# Mutations in a minibinder against a DUF1990 protein

The target was a DUF1990 domain-containing protein from Geobacteraceae.

Target sequence: MPEPRQHDLEISCQQILLPDASVYSVQWIDLPVSAAWQASPAFLLARYFKVVRRLTLGVVSPVMTPESVQFRVAGTRLALLAFSAPRFETAESAGAVHLGISGGILVQPGECDCGMFSILAAPGDGGVRVTVRLSDYCPLLLGSRNPSRLRKLCYGLTQSFFHKVVTVRYLASLYRELTGAKPHVAVKKVQVRQGADI

Starting binder: DEEEFDEDDEEEDSLYLLFQLPVILQFITGFDNEETLRRVPEYIKKMNDAIESNRPNLIAILELMYSETTNPKVKKVLAAMIAVVRRR

Predicted starting complex, target first:
């Protein structure tokens, strides 16, 4: 019987602001080969929606239609974030789902409207790597392509923190569900791209 | 820089996450200048302190924000949050 605290799950994390004031965020875990067959992109996305719903106590409700995904405020049609319809990519050894950011009240209108939220499952050392990636996101709170130091602080305390916690809890719960293990979870900072930490 | 995420802390994380949203929305949609934005970190500190002390303070803070905002979208979010917090 292994003790949960003797086996750590490392969740790699980077969240940065690029010179054009867009946000790049990436987090991943490595799943063992025994769990890898369950990590289809559709499954991974469905579990992400469940975690968003759970962690926000139902206040944020993901709604999927044939043409869009919206993270709505429960009981309303107000979209905090809106995305294009999920685009699934499947290869023999890898899969992904991509949600293009199209709007919502958290998003800077008309700027960086090519933002992308992705969940990827790719071969890793000894199994499959599940990655959550947010790229080219331009949050309204940053205000411009040259955000002030104060706006950067406010974003870091709020939306950056929000995304990190949701995604870490998502990856940890995914690991627990697919492996049956309850490891001690540690978040390790990594550098995939150059940029200002937020 | 390693951070630990304990399963037993999930409810506290949910409260922290839940209360980030109205602070973001109130300052994004109602105010768009540096002086107004200086209050965001102070609000975050007040909300975090209230989470650690007890739930009645959280409801009072949300109701104060509801009374102060004129933006109908922010009011809808705050009303939904107050309803959720009261049911718990």
């Amino acid at each position: 019987m292994p003790e949960p605290r003797q086996h750590d799950l490392e969740i790699s994390c980077q969240q940065i602001l690029l010179p054009d004031a867009s946000v790049y965020s990436v987090q991943w875990i490595d799943l063992p080969v025994s769990a890898a067959w369950q990590a289809s992109p559709a499954f991974l996305l469905a579990r992400y929606f469940k975690v968003v719903r759970r962690l926000t106590l139902g206040v944020v409700s993901p709604v999927m239609t044939p043409e869009s995904v919206q993270f709505r405020v429960a009981g309303t049609r107000l979209a905090l974030l809106a995305f294009s319809a999920p685009r699934f990519e499947t290869a023999e050894s890898a899969g992904a789902v991509h949600l293009g950011i199209s709007g919502g009240i958290l998003v800077q209108p008309g700027e960086c409207d090519c933002g992308m939220f992705s969940i990827l499952a790719a071969p890793g050392d000894g199994g499959v790597r599940v990655t959550v990636r947010l790229s080219d996101y331009c949050p309204l709170l940053l205000g411009s392509r040259n955000p002030s130091r104060l706006r950067k602080l406010c974003y870091g305390l709020t939306q950056s923190f929000f995304h990190k916690v949701v995604t870490v809890r998502y990856l940890a719960s995914l690991y627990r569900e697919l492996t049956g293990a309850k490891p001690h979870v540690a978040v390790k900072k990594v550098q995939v791209r150059q940029g200002a930490d937020i | 820089d390693e951070e630990e995420f304990d399963e037993d802390d999930e409810e506290e994380d949910s409260l922290y996450l839940l209360f980030q949203l109205p602070v973001i929305l109130q300052f994004i949609t109602g105010f768009d200048n540096e002086e107004t934005l200086r209050r965001v970190p102070e609000y975050i500190k007040k909300m975090n302190d209230a989470i650690e002390s007890n739930r009645p303070n959280l409801i009072a803070i949300l109701e104060l924000m509801y009374s102060e905002t004129t933006n109908p979208k922010v009011k809808k979010v705050l009303a939904a949050m107050i309803a959720v917090v009261r049911r718990r």

All structures and effects on binding reported here came from computation, not experiment.

## E3→Q and I24→H

In this model, the binder mutations E3→Q and I24→H appeared to weaken binding. Loop residue E3 had formed a salt bridge with target K164 and a backbone hydrogen bond with V187, while I24 in helix 1 lay against target T158 and Q159. Losing a charge or burying a polar ring could have hurt, but the mutant could not be placed reliably. The parent sequence was kept.

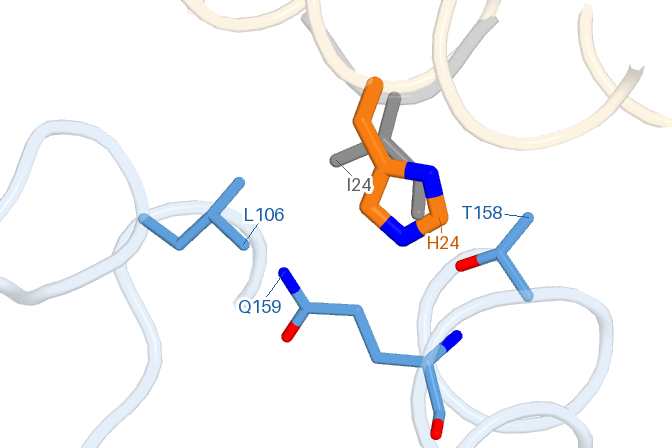
I24→H near target L106, T158 and Q159, with the old side chain gray, the new one orange and target residues blue. In every panel, a dashed line is a polar contact in that particular model; the text goes by what most predictions agree on, which may be fewer bonds.

## I24→M and I28→A

As a result of I24→M and I28→A, both in helix 1, predicted affinity increased. Flexible M24 kept target T158 and Q159 and also reached F162, while the smaller A28 only grazed I28's partner, target L140. Binder Q20 gained a hydrogen bond to the target's L157 backbone, so the helix may have seated better. This mutant became the parent sequence.

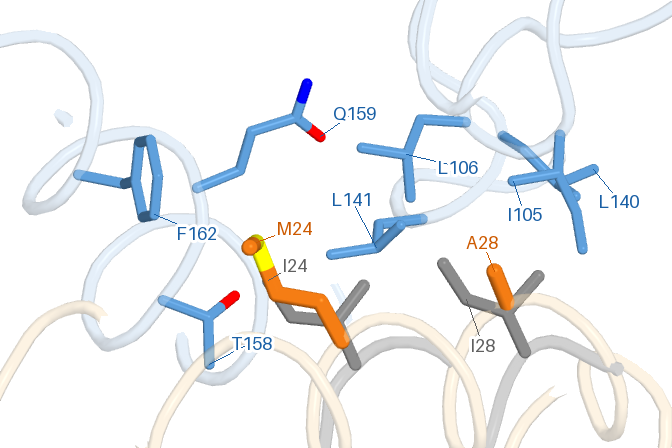
I24→M and I28→A with target L140, T158, Q159 and F162.

## F5→Y and K73→L

The computed effect of F5→Y and K73→L was favorable, and both were carried forward. Y5 retained the loop's contacts with target V168, R169, V185 and V187, adding V165 and a hydrogen bond involving backbone with R169. In helix 4, leucine settled against target L78, which lysine had only brushed, plausibly a better hydrophobic match.

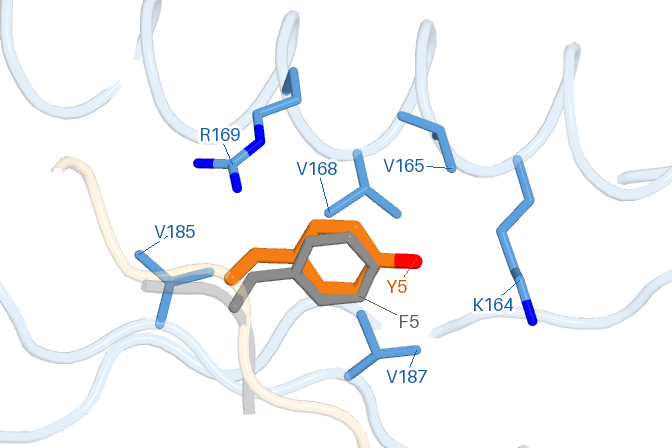
F5→Y among target V165, V168, R169, V185 and V187.

## I44→M and A80→H

For I44→M and A80→H, the prediction was unfavorable. In helix 2, methionine loosened isoleucine's contact with target T158. In helix 4, A80 had skimmed target V73, A74 and T76, whereas histidine met V59, perhaps crowding a largely nonpolar spot. Neither mutation was retained.

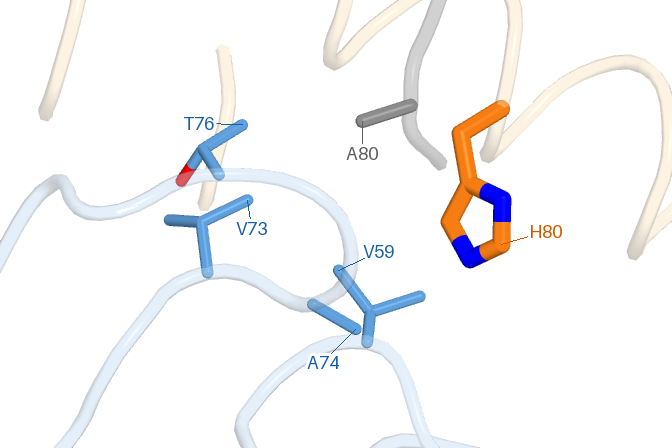
A80→H near target V59, V73, A74 and T76.

## V77→W and M81→W

V77→W and M81→W pushed predicted binding sharply downward and were dropped. W81 still met target V59, but W77 lost valine's contact with target V73. Two large rings on neighboring turns of helix 4 were probably more than this surface could accommodate.

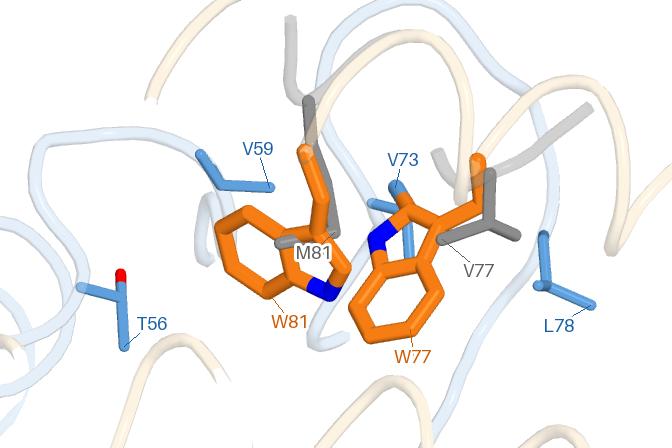
V77→W and M81→W near target V59, V73 and L78.

## E2→L and V84→M

With E2→L and V84→M in place, the binder was predicted to roughly match the parent sequence, which stayed. L2 removed a like-charge pairing with target E10 and touched A186 and K188. M84, in helix 4, added target A74 to G58 and V59. Lost hydrogen bonds from binder Y5 and D6 may have offset these gains.

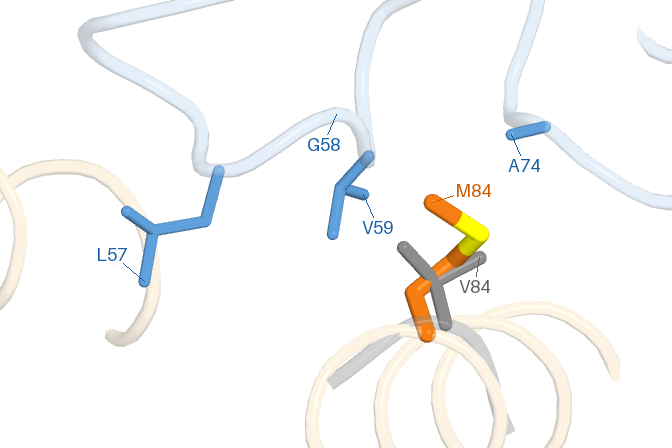
V84→M beside target G58, V59 and A74.

## L21→V and V40→E

In the model, L21→V and V40→E left the binder far worse at binding, and both were discarded. Shortening residue 21 in helix 1 weakened its contact with target L80. In helix 2, glutamate only skimmed target C154, where valine had rested. Both mutations thinned the hydrophobic contact, so either could have been responsible.

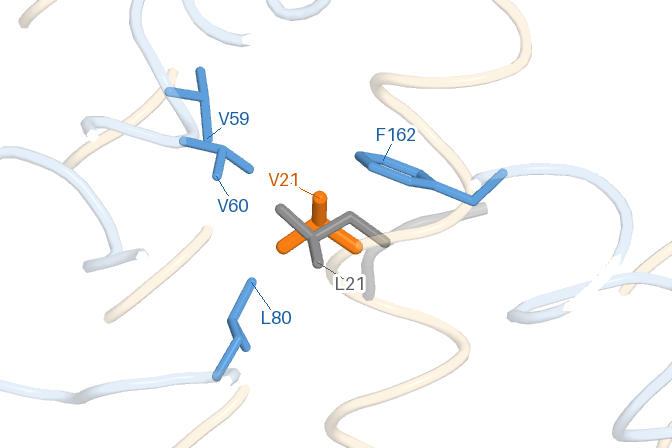
L21→V near target V60, L80 and F162.

## E3→R and E34→D

After E3→R and E34→D, predicted affinity held, and the parent sequence remained. R3 gave up the salt bridge to target K164 and the backbone bond to V187, lying against F161 instead, so the bridge seemed replaceable. Residue 34, in helix 2, stayed marginal to target L150.

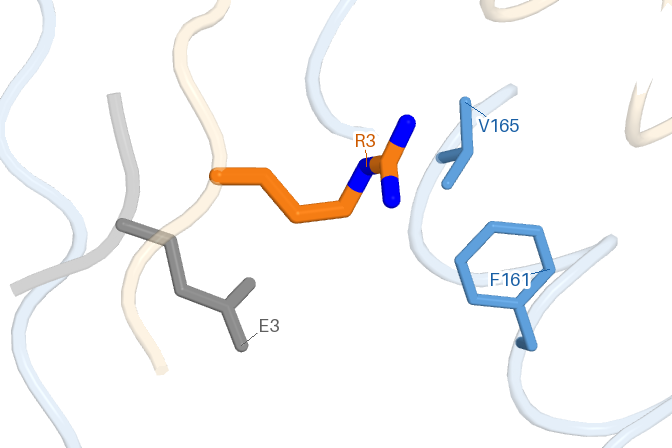
E3→R near target F161 and V165, with the old binder overlaid on the new pose.

## Y5→F and I44→A

The modelled effect of Y5→F and I44→A was neutral, and neither was adopted. F5 lost target V165 and the hydrogen bond with R169 but kept its other partners, and A44 let go of target T158. The tyrosine hydroxyl thus looked dispensable, hinting that K73→L had mattered more earlier, though no mutant isolated it.

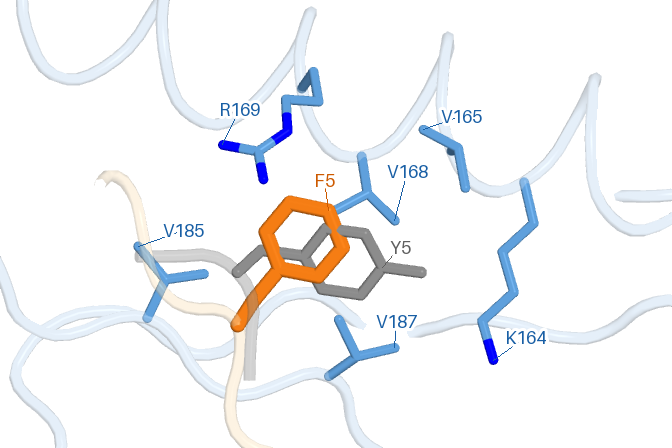
Y5→F among target V165, V168, R169, V185 and V187.

## E2→K and L37→W

For E2→K and L37→W, the computed call was favorable, and the pair entered the parent sequence. K2 merely swapped one like-charge neighbor, target E10, for another, R169. In helix 2, tryptophan kept target L150 and traded R151 for C154, while binder F27 and F31 gained target T158 and L150, respectively. Aromatic coverage of this target helix may have explained the gain.

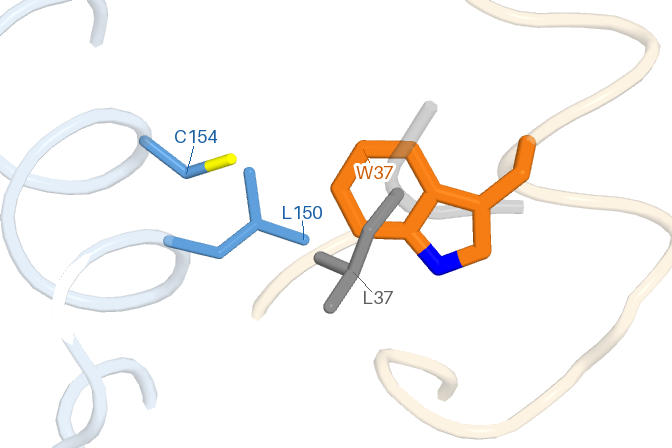
L37→W with target L150 and C154, the old binder overlaid on the new pose.

## L17→K and V84→L

L17→K and V84→L drove predicted binding steeply downward, leaving no trustworthy pose, and were rejected. L17, in helix 1, had nestled among target L55, F162 and V165, where burying a charge would be costly. That made lysine the likelier cause, since V84→L was a conservative change beside target G58 and V59.

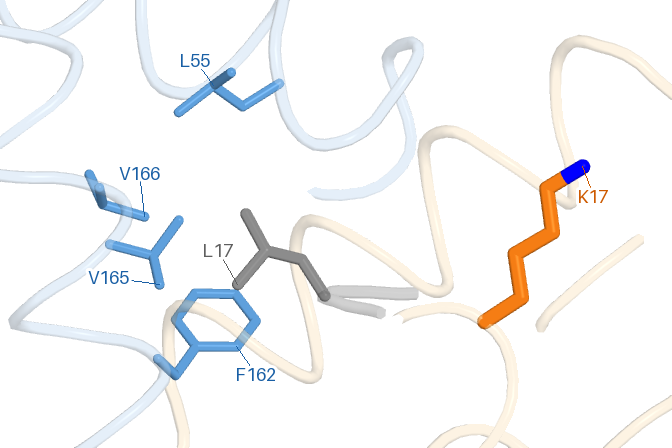
L17→K near target L55, F162, V165 and V166, with the mutant overlaid on the earlier pose.

## L18→T and P41→A

With L18→T and P41→A, the binder was predicted to outbind the parent sequence, and so replaced it. In helix 1, threonine kept leucine's contacts with target L57 and V59 and hydrogen-bonded to the T56 backbone, pairing a polar group within a hydrophobic patch. Neither residue at 41 consistently touched the target, though removing proline may have steadied helix 2.

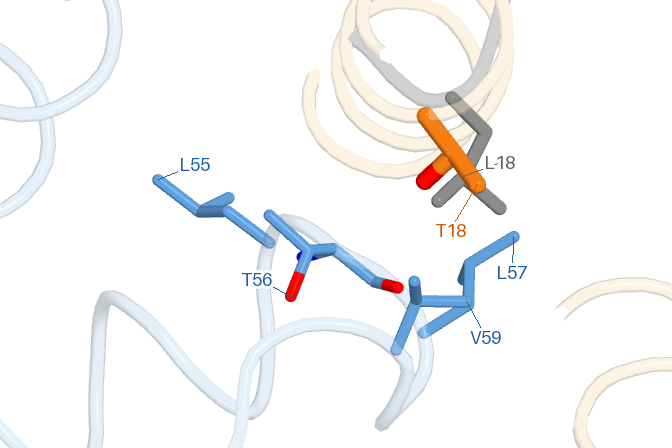
L18→T beside target L55, T56, L57 and V59.

## V40→M and A80→H

In this model, V40→M and A80→H appeared to weaken binding greatly, and neither was kept. Residue 40 stayed clear of the target, while H80 again lay against target V59. Binder Q20 lost its hydrogen bond, and F31 lost target L150 and R151. Histidine, shared with an earlier unfavorable mutant, was the stronger suspect.

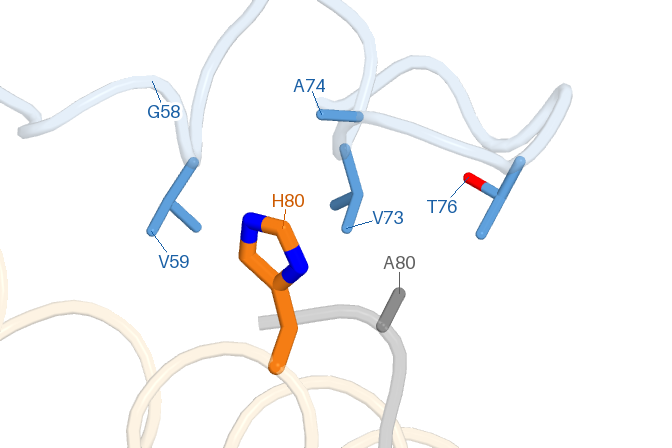
A80→H near target G58, V59, V73, A74 and T76.

## Q20→A and F31→P

As a result of Q20→A and F31→P, predicted affinity decreased, and the parent sequence stood. Alanine removed helix 1's hydrogen bond to the target's L157 backbone and its contact with T158. Proline lost the loop phenylalanine's hold on target L150, R151 and C154. A new salt bridge from binder D32 to target R151 apparently did not compensate.

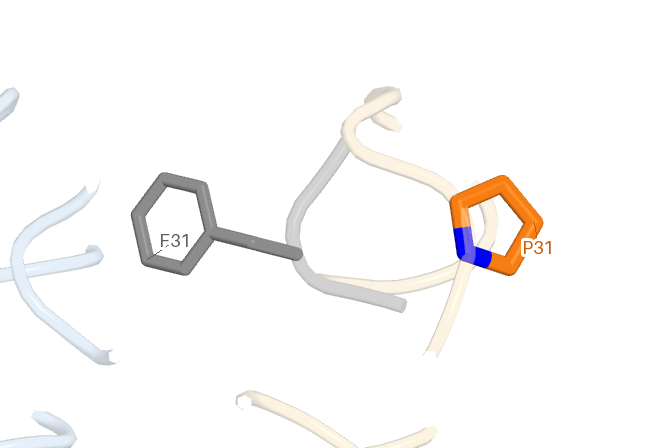
F31→P, with the old binder overlaid on the new pose and no target residue close enough to draw.

## E4→Y and I44→M

The computed effect of E4→Y and I44→M was neutral, and neither was carried forward. Y4 rested on target A186, which the loop glutamate had only grazed, and residue 44 was off the interface before and after. Methionine's apparent harmlessness here added to the suspicion of A80→H.

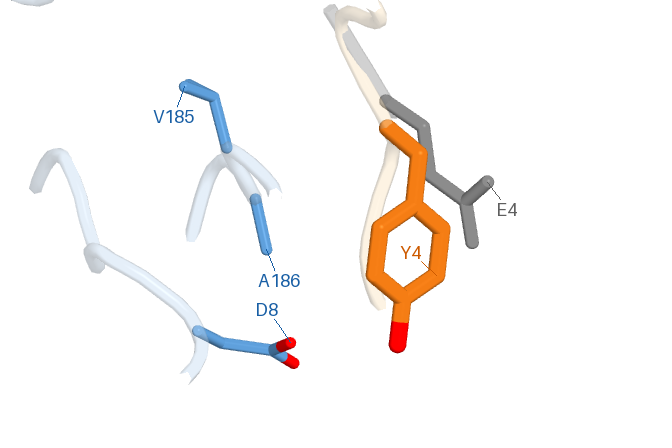
E4→Y near target D8, V185 and A186.

## F31→V and K76→F

For F31→V and K76→F, the prediction was unfavorable, and both were set aside. F76 met the same target residues as the helix 4 lysine, T76 and L78, but V31 lost target L150, R151 and C154. As with proline, the missing aromatic ring was the probable cost.

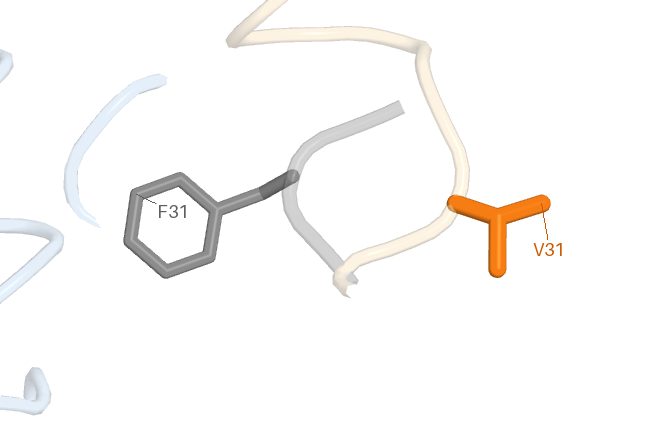
F31→V, with the old binder overlaid on the new pose and no target residue near enough to draw.

## The resulting design

The best design was the mutant that introduced L18→T and P41→A, and it also carried E2→K, F5→Y, I24→M, I28→A, L37→W and K73→L. It was predicted to bind far better than the starting binder, with a confidently modelled interface.

Final binder: DKEEYDEDDEEEDSLYLTFQLPVMLQFATGFDNEETWRRVAEYIKKMNDAIESNRPNLIAILELMYSETTNPLVKKVLAAMIAVVRRR

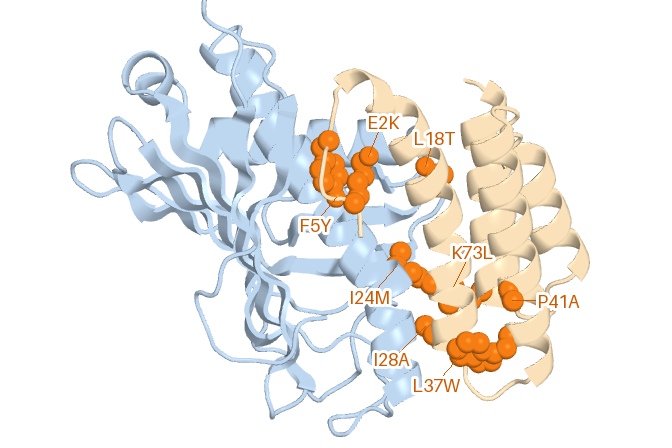
The final complex, with the target pale blue, the binder pale orange and side chains that differ from the start as orange spheres.

## What the target wanted

The predictions favored a hydrophobic face on binder helix 1, with L17, L21 and M24 around target F162. Beside these, T18 and Q20 hydrogen-bonded to the target backbone, and binder E10 and D13 formed salt bridges with target R54 and R169. Aromatic residues suited binder position 5, against target V168, V185 and V187, and positions 31 and 37, against target L150 and C154. Helix 4 did best with aliphatic or small side chains, including L73 against target L78, V77 against target V73, and A80. Binder positions 2, 3, 4, 34 and 44 looked tolerant.

The predictions disfavored charge at binder position 17, loss of the ring at 31, histidine at 80, paired tryptophans at 77 and 81, and a shortened residue 21 combined with an acidic 40. Because every mutant carried two mutations, these single-position preferences remained inferences.